The starting design is a nanobody modelled against an esterase from Actinomycetota. Its CDR2 loop lies along a target strand, its framework leans on a helix, CDR1 bridges the two, and CDR3 reaches from that helix to a nearby acidic patch.

Target sequence: MTTWMPNGVGGFDDEIGLTYLDVTPDGAKAQLTIDARHLQPHGIVHGGVYCAIVESVASMSAAAWLQTKGAGSNVVGVNNNTDFLRAITAGMVTAVSTPIHRGRRQQIWLIEITDTNDKLVARGQVRLQNLPTEA

Starting binder: QVQLVESGGGLVQPRGSLRLSCAASGFTVNEAFSSWYRQAPGKEREMVSTISMGSDTTNYSDSVKGRFTISRDNAKNTVYLHMNSLKPEDTAVYYCNALTKYGTPWGQGTQVTVSS

Numbering is sequential along each chain, without an antibody scheme. Binder Phe33 sits centrally, touching target Val23, Thr24 and Pro25 on the strand side and Ala64 and Gln67 on the helix. Binder Met53 pairs its backbone with target Val23, and binder Lys101 forms a salt bridge with target Asp14. Every structure and effect described here is computed, not measured. Each variant is compared with the baseline, the best design up to that point.

Should Phe33Arg be adopted, the target is predicted to be held far more weakly. No reliable arrangement of the complex emerges, so there are no new contacts to read. A flexible, charged side chain probably suits this largely nonpolar site poorly.

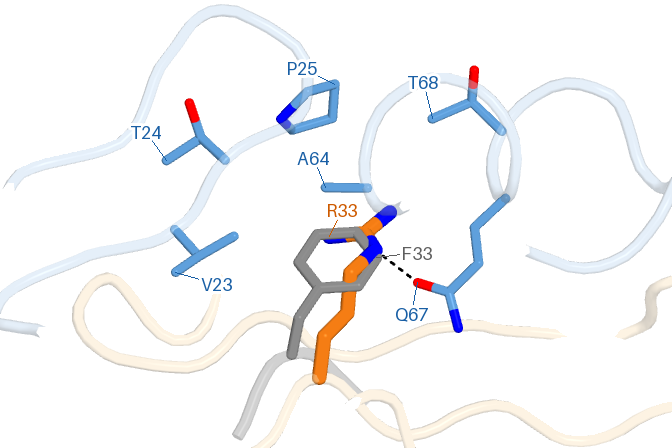
Phe33Arg near target Val23, Pro25 and Ala64, with the old side chain gray, the new one orange and target residues blue. Each close-up shows one of several predicted models, with close polar atoms joined by dashes; some don't hold up in repeat predictions, and the text doesn't count them.

The sequence containing Phe33Tyr is expected to bind much more loosely. Tyrosine hydrogen bonds to the backbone of target Ala64 but leaves Val23 and Thr24, and binder Tyr37 loses some of its contacts. Accommodating the hydroxyl seems to cost the ring its packing against the strand.

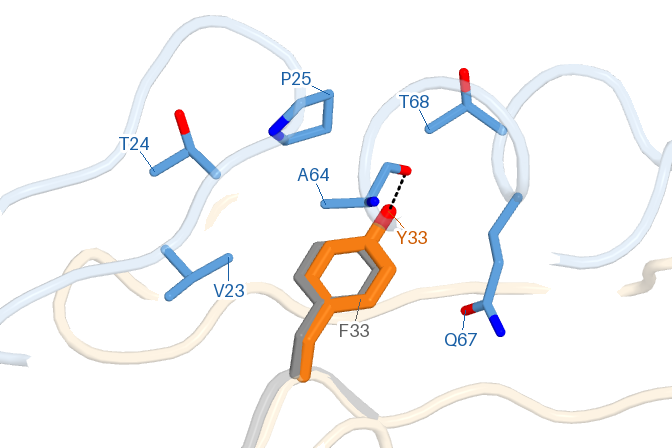
Phe33Tyr among target Val23, Thr24, Pro25, Ala64 and Gln67.

Given Asn97His, predicted binding drops sharply. In CDR3, histidine keeps the hydrogen bond that asparagine makes to target Gln67, but the binder shifts, and its Tyr37 loses packing and a hydrogen bond with that same glutamine. A swap can preserve its own contact while disturbing a neighbor's.

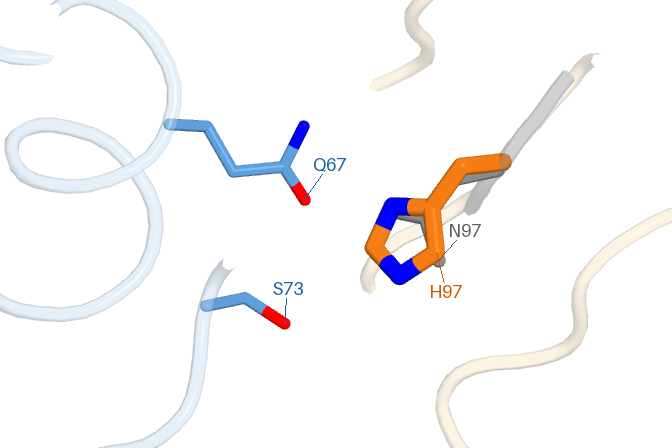
Asn97His beside target Gln67 and Ser73.

If the binder undergoes Phe33Leu, the complex is predicted to form far less readily. Leucine still touches target Val23, Thr24 and Pro25, but lets go of Ala64 and Gln67 as the binder moves. It is hydrophobic, yet apparently too small to span strand and helix.

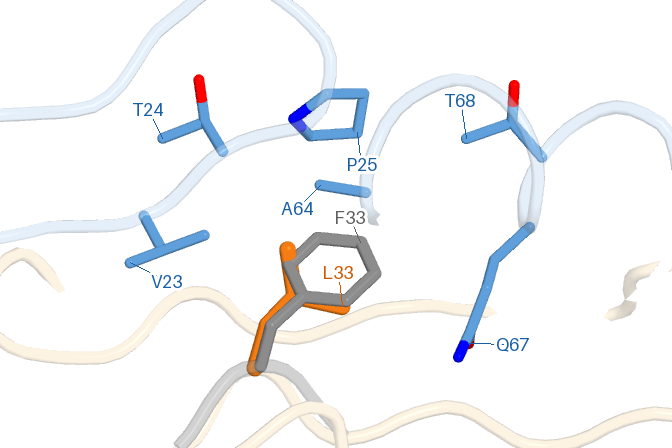
Phe33Leu among target Val23, Thr24, Pro25, Ala64 and Gln67.

With Gly54Leu + Leu99Val, the modelled hold on the target is much weaker. In CDR2, Leu54 packs against target Leu21 and makes a backbone hydrogen bond to target Asp22, both of which glycine only grazes. In CDR3, the shorter Val99 trades target Ala64 for Gln67, while binder Tyr37 and Met47 lose contacts around the helix end. These losses may outweigh the gains, though neither swap can be blamed alone.

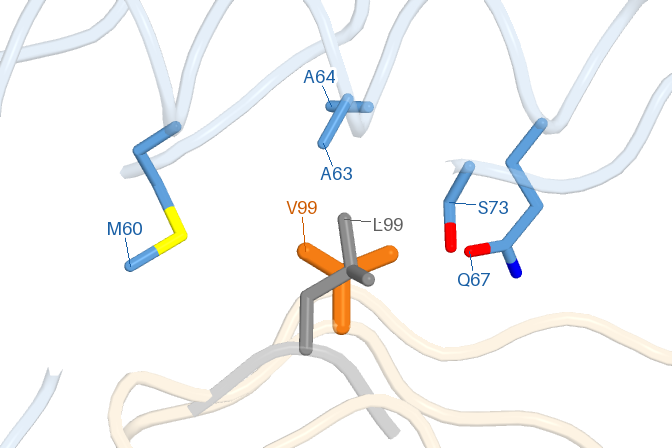
Leu99Val beside target Ala63, Ala64 and Gln67.

The variant carrying Phe33Met is predicted to bind more loosely. Methionine retains target Pro25, Ala64 and Gln67 but gives up Val23 and Thr24, and the binder repositions. The penalty is milder than leucine's, perhaps because this longer, flexible chain fills the ring's space somewhat better.

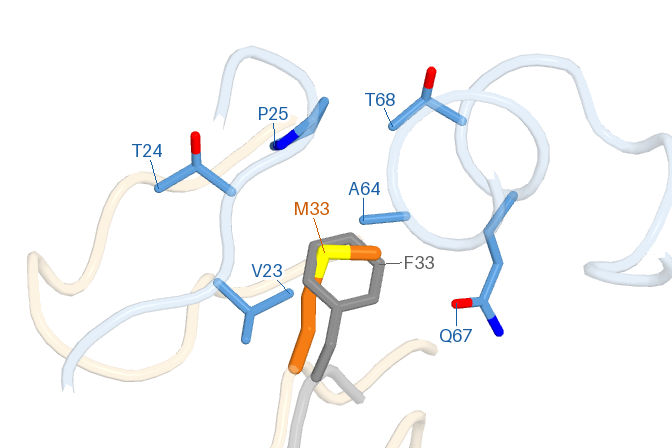
Phe33Met among target Val23, Pro25, Ala64 and Gln67.

Computed binding, given Asn59Leu + Thr100Trp, stays about level. Binder position 59 in CDR2 loses its contact with target Thr68, and Trp100 in CDR3 only brushes target Met60, as threonine does. Neither position appears to carry much of the interface. The baseline is kept.

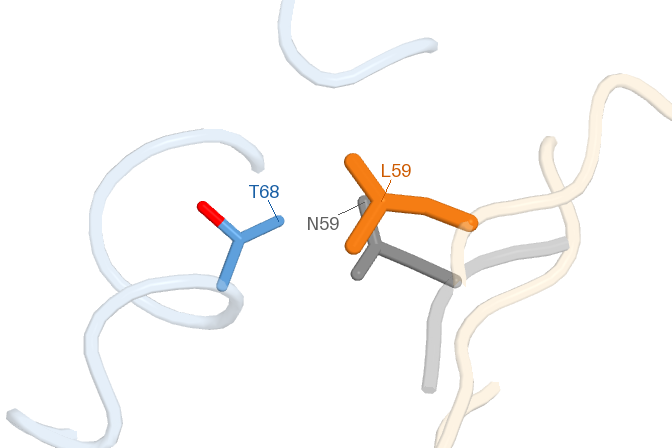
Asn59Leu beside target Thr68.

If the binder takes on Phe33Met + Ser52Gly, the complex is expected to form much less readily. The binder shifts, its Met33 misses target Gln67, and Gly52 in CDR2 all but loses serine's contact with target Thr24. Since Phe33Met alone costs less, the serine probably provides useful support, at least alongside methionine.

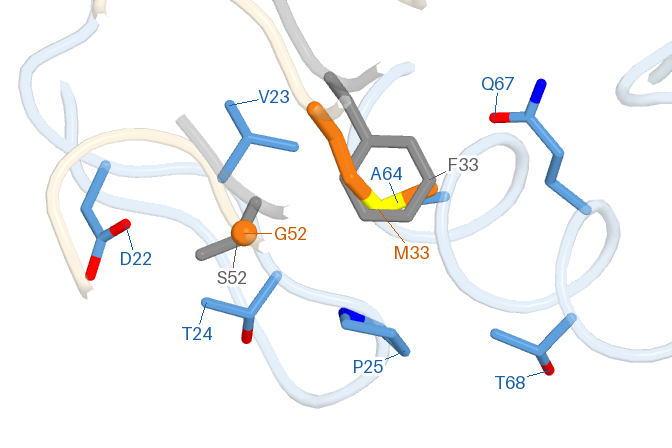
Phe33Met + Ser52Gly near target Val23, Thr24, Pro25 and Gln67.

Should Gly54Tyr + Asn97Tyr be adopted, the predicted grip is far weaker. Binder Tyr54 gains packing against target Tyr20 and Leu21. Binder Tyr97 rests against target Gln67 and hydrogen bonds to target Ser73 instead. Meanwhile binder Met53 loses target Tyr20 and Asp22, so the added bulk may displace existing contacts, although the two rings' effects cannot be separated.

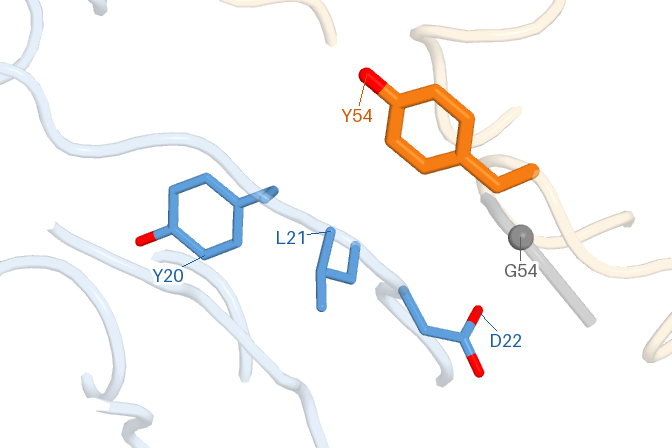
Gly54Tyr beside target Tyr20, Leu21 and Asp22.

The sequence containing Phe33Leu + Tyr102Leu binds far more loosely in the prediction. Binder Leu33 lacks the ring's contacts with target Pro25 and Gln67, and the binder sits differently. In CDR3, Leu102 exchanges packing against target Gly10 for a backbone hydrogen bond with target Gly8. Phe33Leu is already very costly alone, so this says little about position 102.

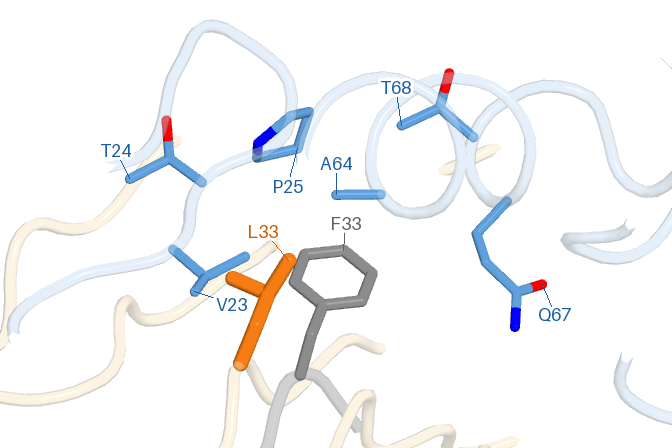
Phe33Leu near target Val23, Thr24, Pro25, Ala64 and Gln67.

Given Phe33Ile + Ser52Asn, expected binding falls steeply. Both original side chains touch target Thr24, so the swaps alter the same patch. The variant cannot be placed on the target with confidence, leaving no contacts to explain the result.

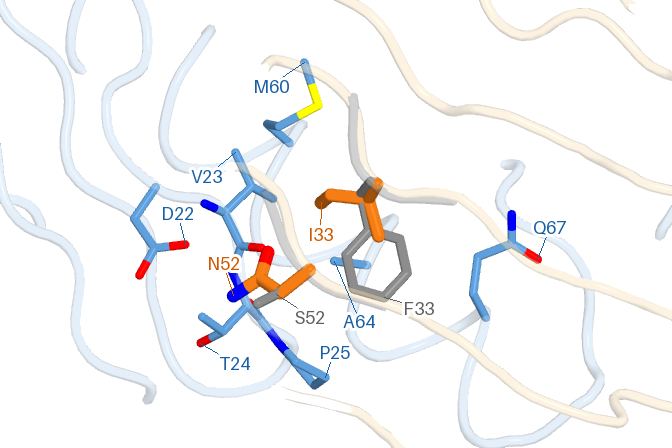
Phe33Ile + Ser52Asn laid onto the baseline's pose, near target Val23, Thr24, Pro25 and Ala64.

If the binder undergoes Phe33Ile alone, the complex is predicted to form far less readily. Isoleucine keeps target Val23 and Ala64 but loses Thr24, Pro25 and Gln67, and the binder moves. A compact, branched side chain seems unable to replace the broad face of the ring.

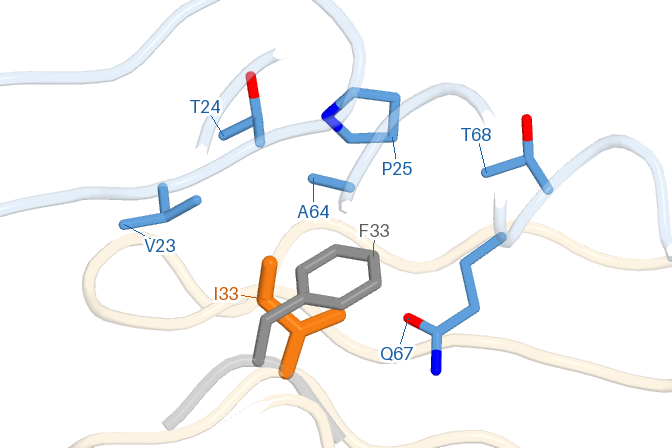
Phe33Ile among target Val23, Thr24, Pro25, Ala64 and Gln67.

With Ser52Val, the target is expected to be held much more weakly. Serine lies against target Thr24, whereas the valine variant yields no dependable placement. Added branching or the missing hydroxyl could be responsible, but there are no contacts to settle it.

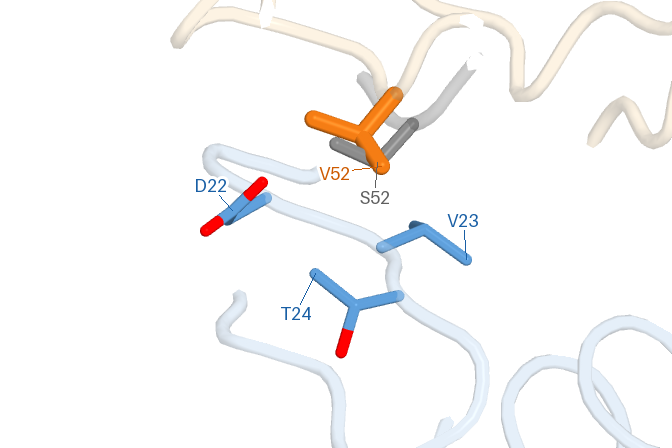
Ser52Val beside target Asp22, Val23 and Thr24.

The variant containing Ser52Thr + Tyr102His is modelled as binding more loosely. Binder Thr52 keeps the contact with target Thr24, while binder His102 trades packing against target Gly10 for a hydrogen bond to target Asp14. Threonine resembles valine in shape, so the milder loss hints that a hydroxyl helps at 52, though the second swap clouds the comparison.

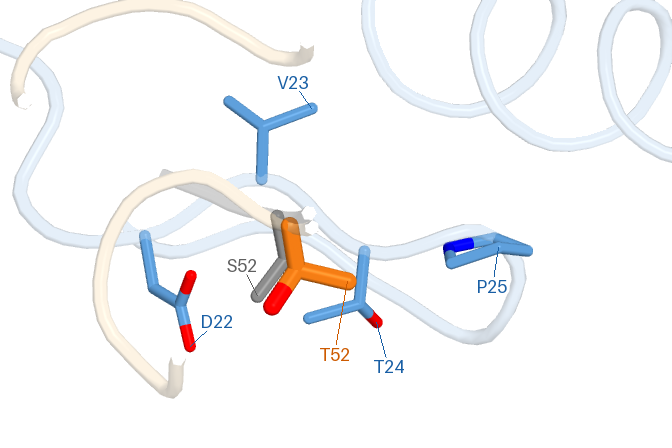
Ser52Thr beside target Asp22, Val23, Thr24 and Pro25.

Given Asn97Lys, predicted binding rises. In place of asparagine's hydrogen bond to target Gln67, lysine packs against that residue and reaches the following target loop, hydrogen bonding to Asn74 and the backbone of Gly72. Binder Tyr37 now packs against target Ala71 and Gly72, and binder Met47 pairs backbones with target Gly70. Closer engagement of this loop plausibly explains the gain, and the variant becomes the baseline.

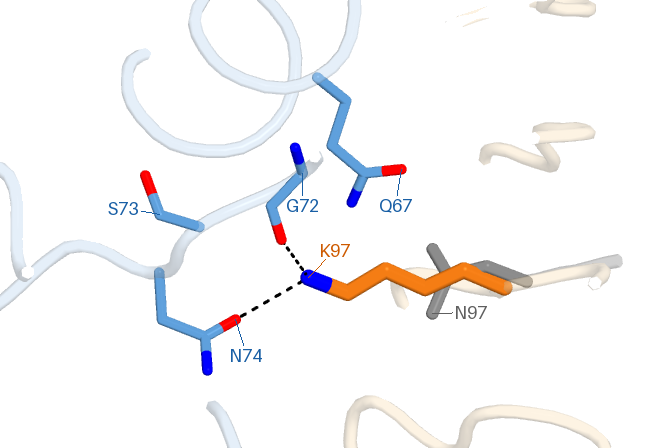
Asn97Lys beside target Gln67, Gly72, Ser73 and Asn74.

If this baseline undergoes Thr100Ile + Lys101Asn, the complex is expected to form less readily. Binder position 100 still only skims target Met60. Binder Asn101 lies against target Tyr20 and Met60, but the salt bridge to target Asp14 and the hydrogen bond to the backbone of target Leu18 are gone. Losing lysine's charge and reach is the likelier cause, though it is not tested alone.

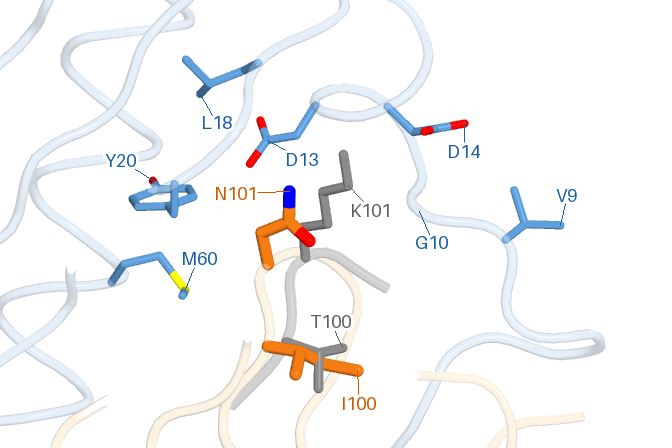
Thr100Ile + Lys101Asn near target Asp14, Leu18, Tyr20 and Met60.

Should Lys97Leu + Gly103Ser be adopted, the target is predicted to be held more tightly. Leucine keeps the packing against target Gln67 and gives up lysine's hydrogen bonds, while binder Tyr37 gains hydrogen bonds to the backbone of target Ala71 and Gly72. Ser103 in CDR3 just grazes target Trp4, much as glycine grazes target Gly8. Leucine may leave Tyr37 room to take over bonding to the loop, but the credit belongs to the pair. Both swaps enter the baseline.

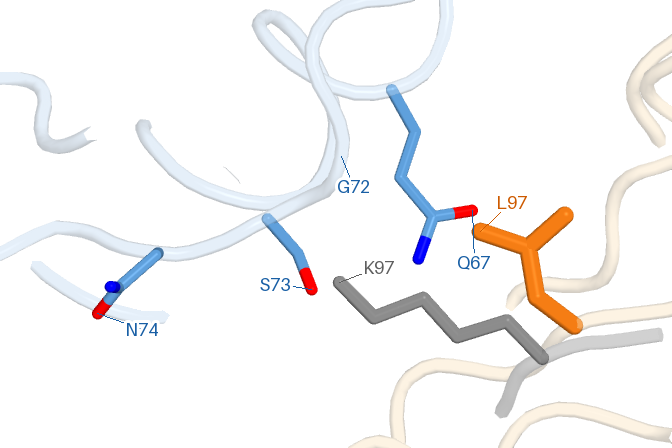
Lys97Leu beside target Gln67, Gly72, Ser73 and Asn74.

The sequence containing Met53Val + Ser55Tyr is predicted to bind far more loosely. In CDR2, Val53 preserves the backbone pairing with target Val23 and touches Asp22, but no longer reaches target Tyr20 or Leu21. Binder Tyr55 merely rests against target Asp22, without serine's hydrogen bonds, and binder Tyr37 also loses contacts. Either swap could be unseating the binder from the strand.

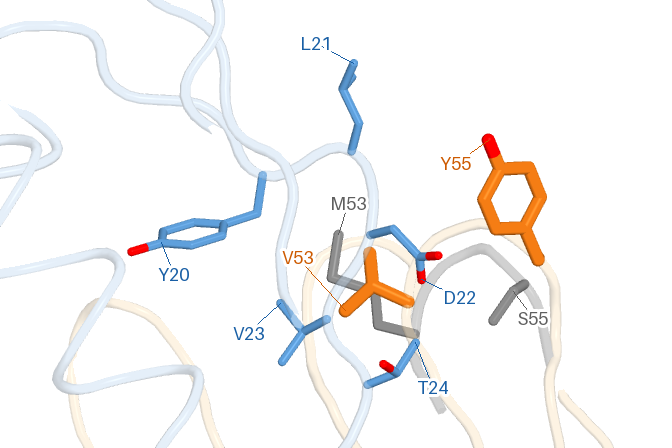
Met53Val + Ser55Tyr along target Tyr20, Leu21, Asp22 and Val23.

The best design overall carries Asn97Leu + Gly103Ser, reached by way of Lys97, and its predicted binding is far better than that of the start.

Final binder: QVQLVESGGGLVQPRGSLRLSCAASGFTVNEAFSSWYRQAPGKEREMVSTISMGSDTTNYSDSVKGRFTISRDNAKNTVYLHMNSLKPEDTAVYYCLALTKYSTPWGQGTQVTVSS

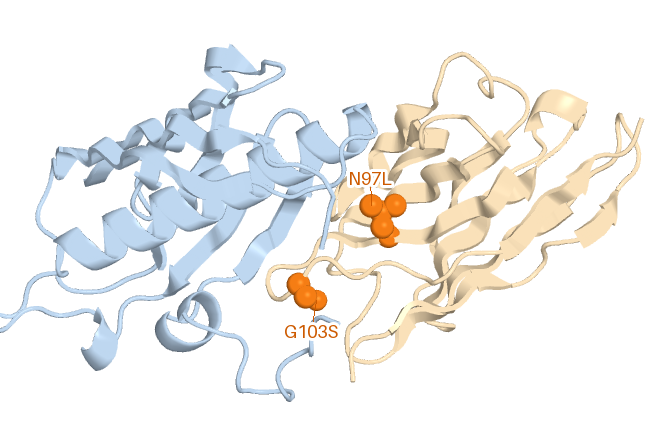
The whole final complex, with the target pale blue, the binder pale orange and the side chains that differ from the start as orange spheres.

Against this target, the predictions favor a binder that grips strand and helix together. Phenylalanine at binder position 33 does this best: aliphatic replacements, arginine and even tyrosine all fare worse. Along the strand, they favor a small Ser52 in the binder, with Met53 for packing and backbone pairing and Ser55 for hydrogen bonds to target Asp22. Valine at 52 is best avoided, and bulk at 54 or 55 is suspect, though that evidence comes only from paired swaps.

Near the helix end, the predictions favor leucine or lysine over a ring at binder position 97, packed against target Gln67 while binder Tyr37 engages the target loop at Gly70 to Gly72. Paired swaps also argue for keeping binder Leu99 on the helix and the positive Lys101 opposite target Asp14. Binder positions 59 and 100 appear to offer little, and a new contact at the edge is unlikely to pay if it disturbs the central packing.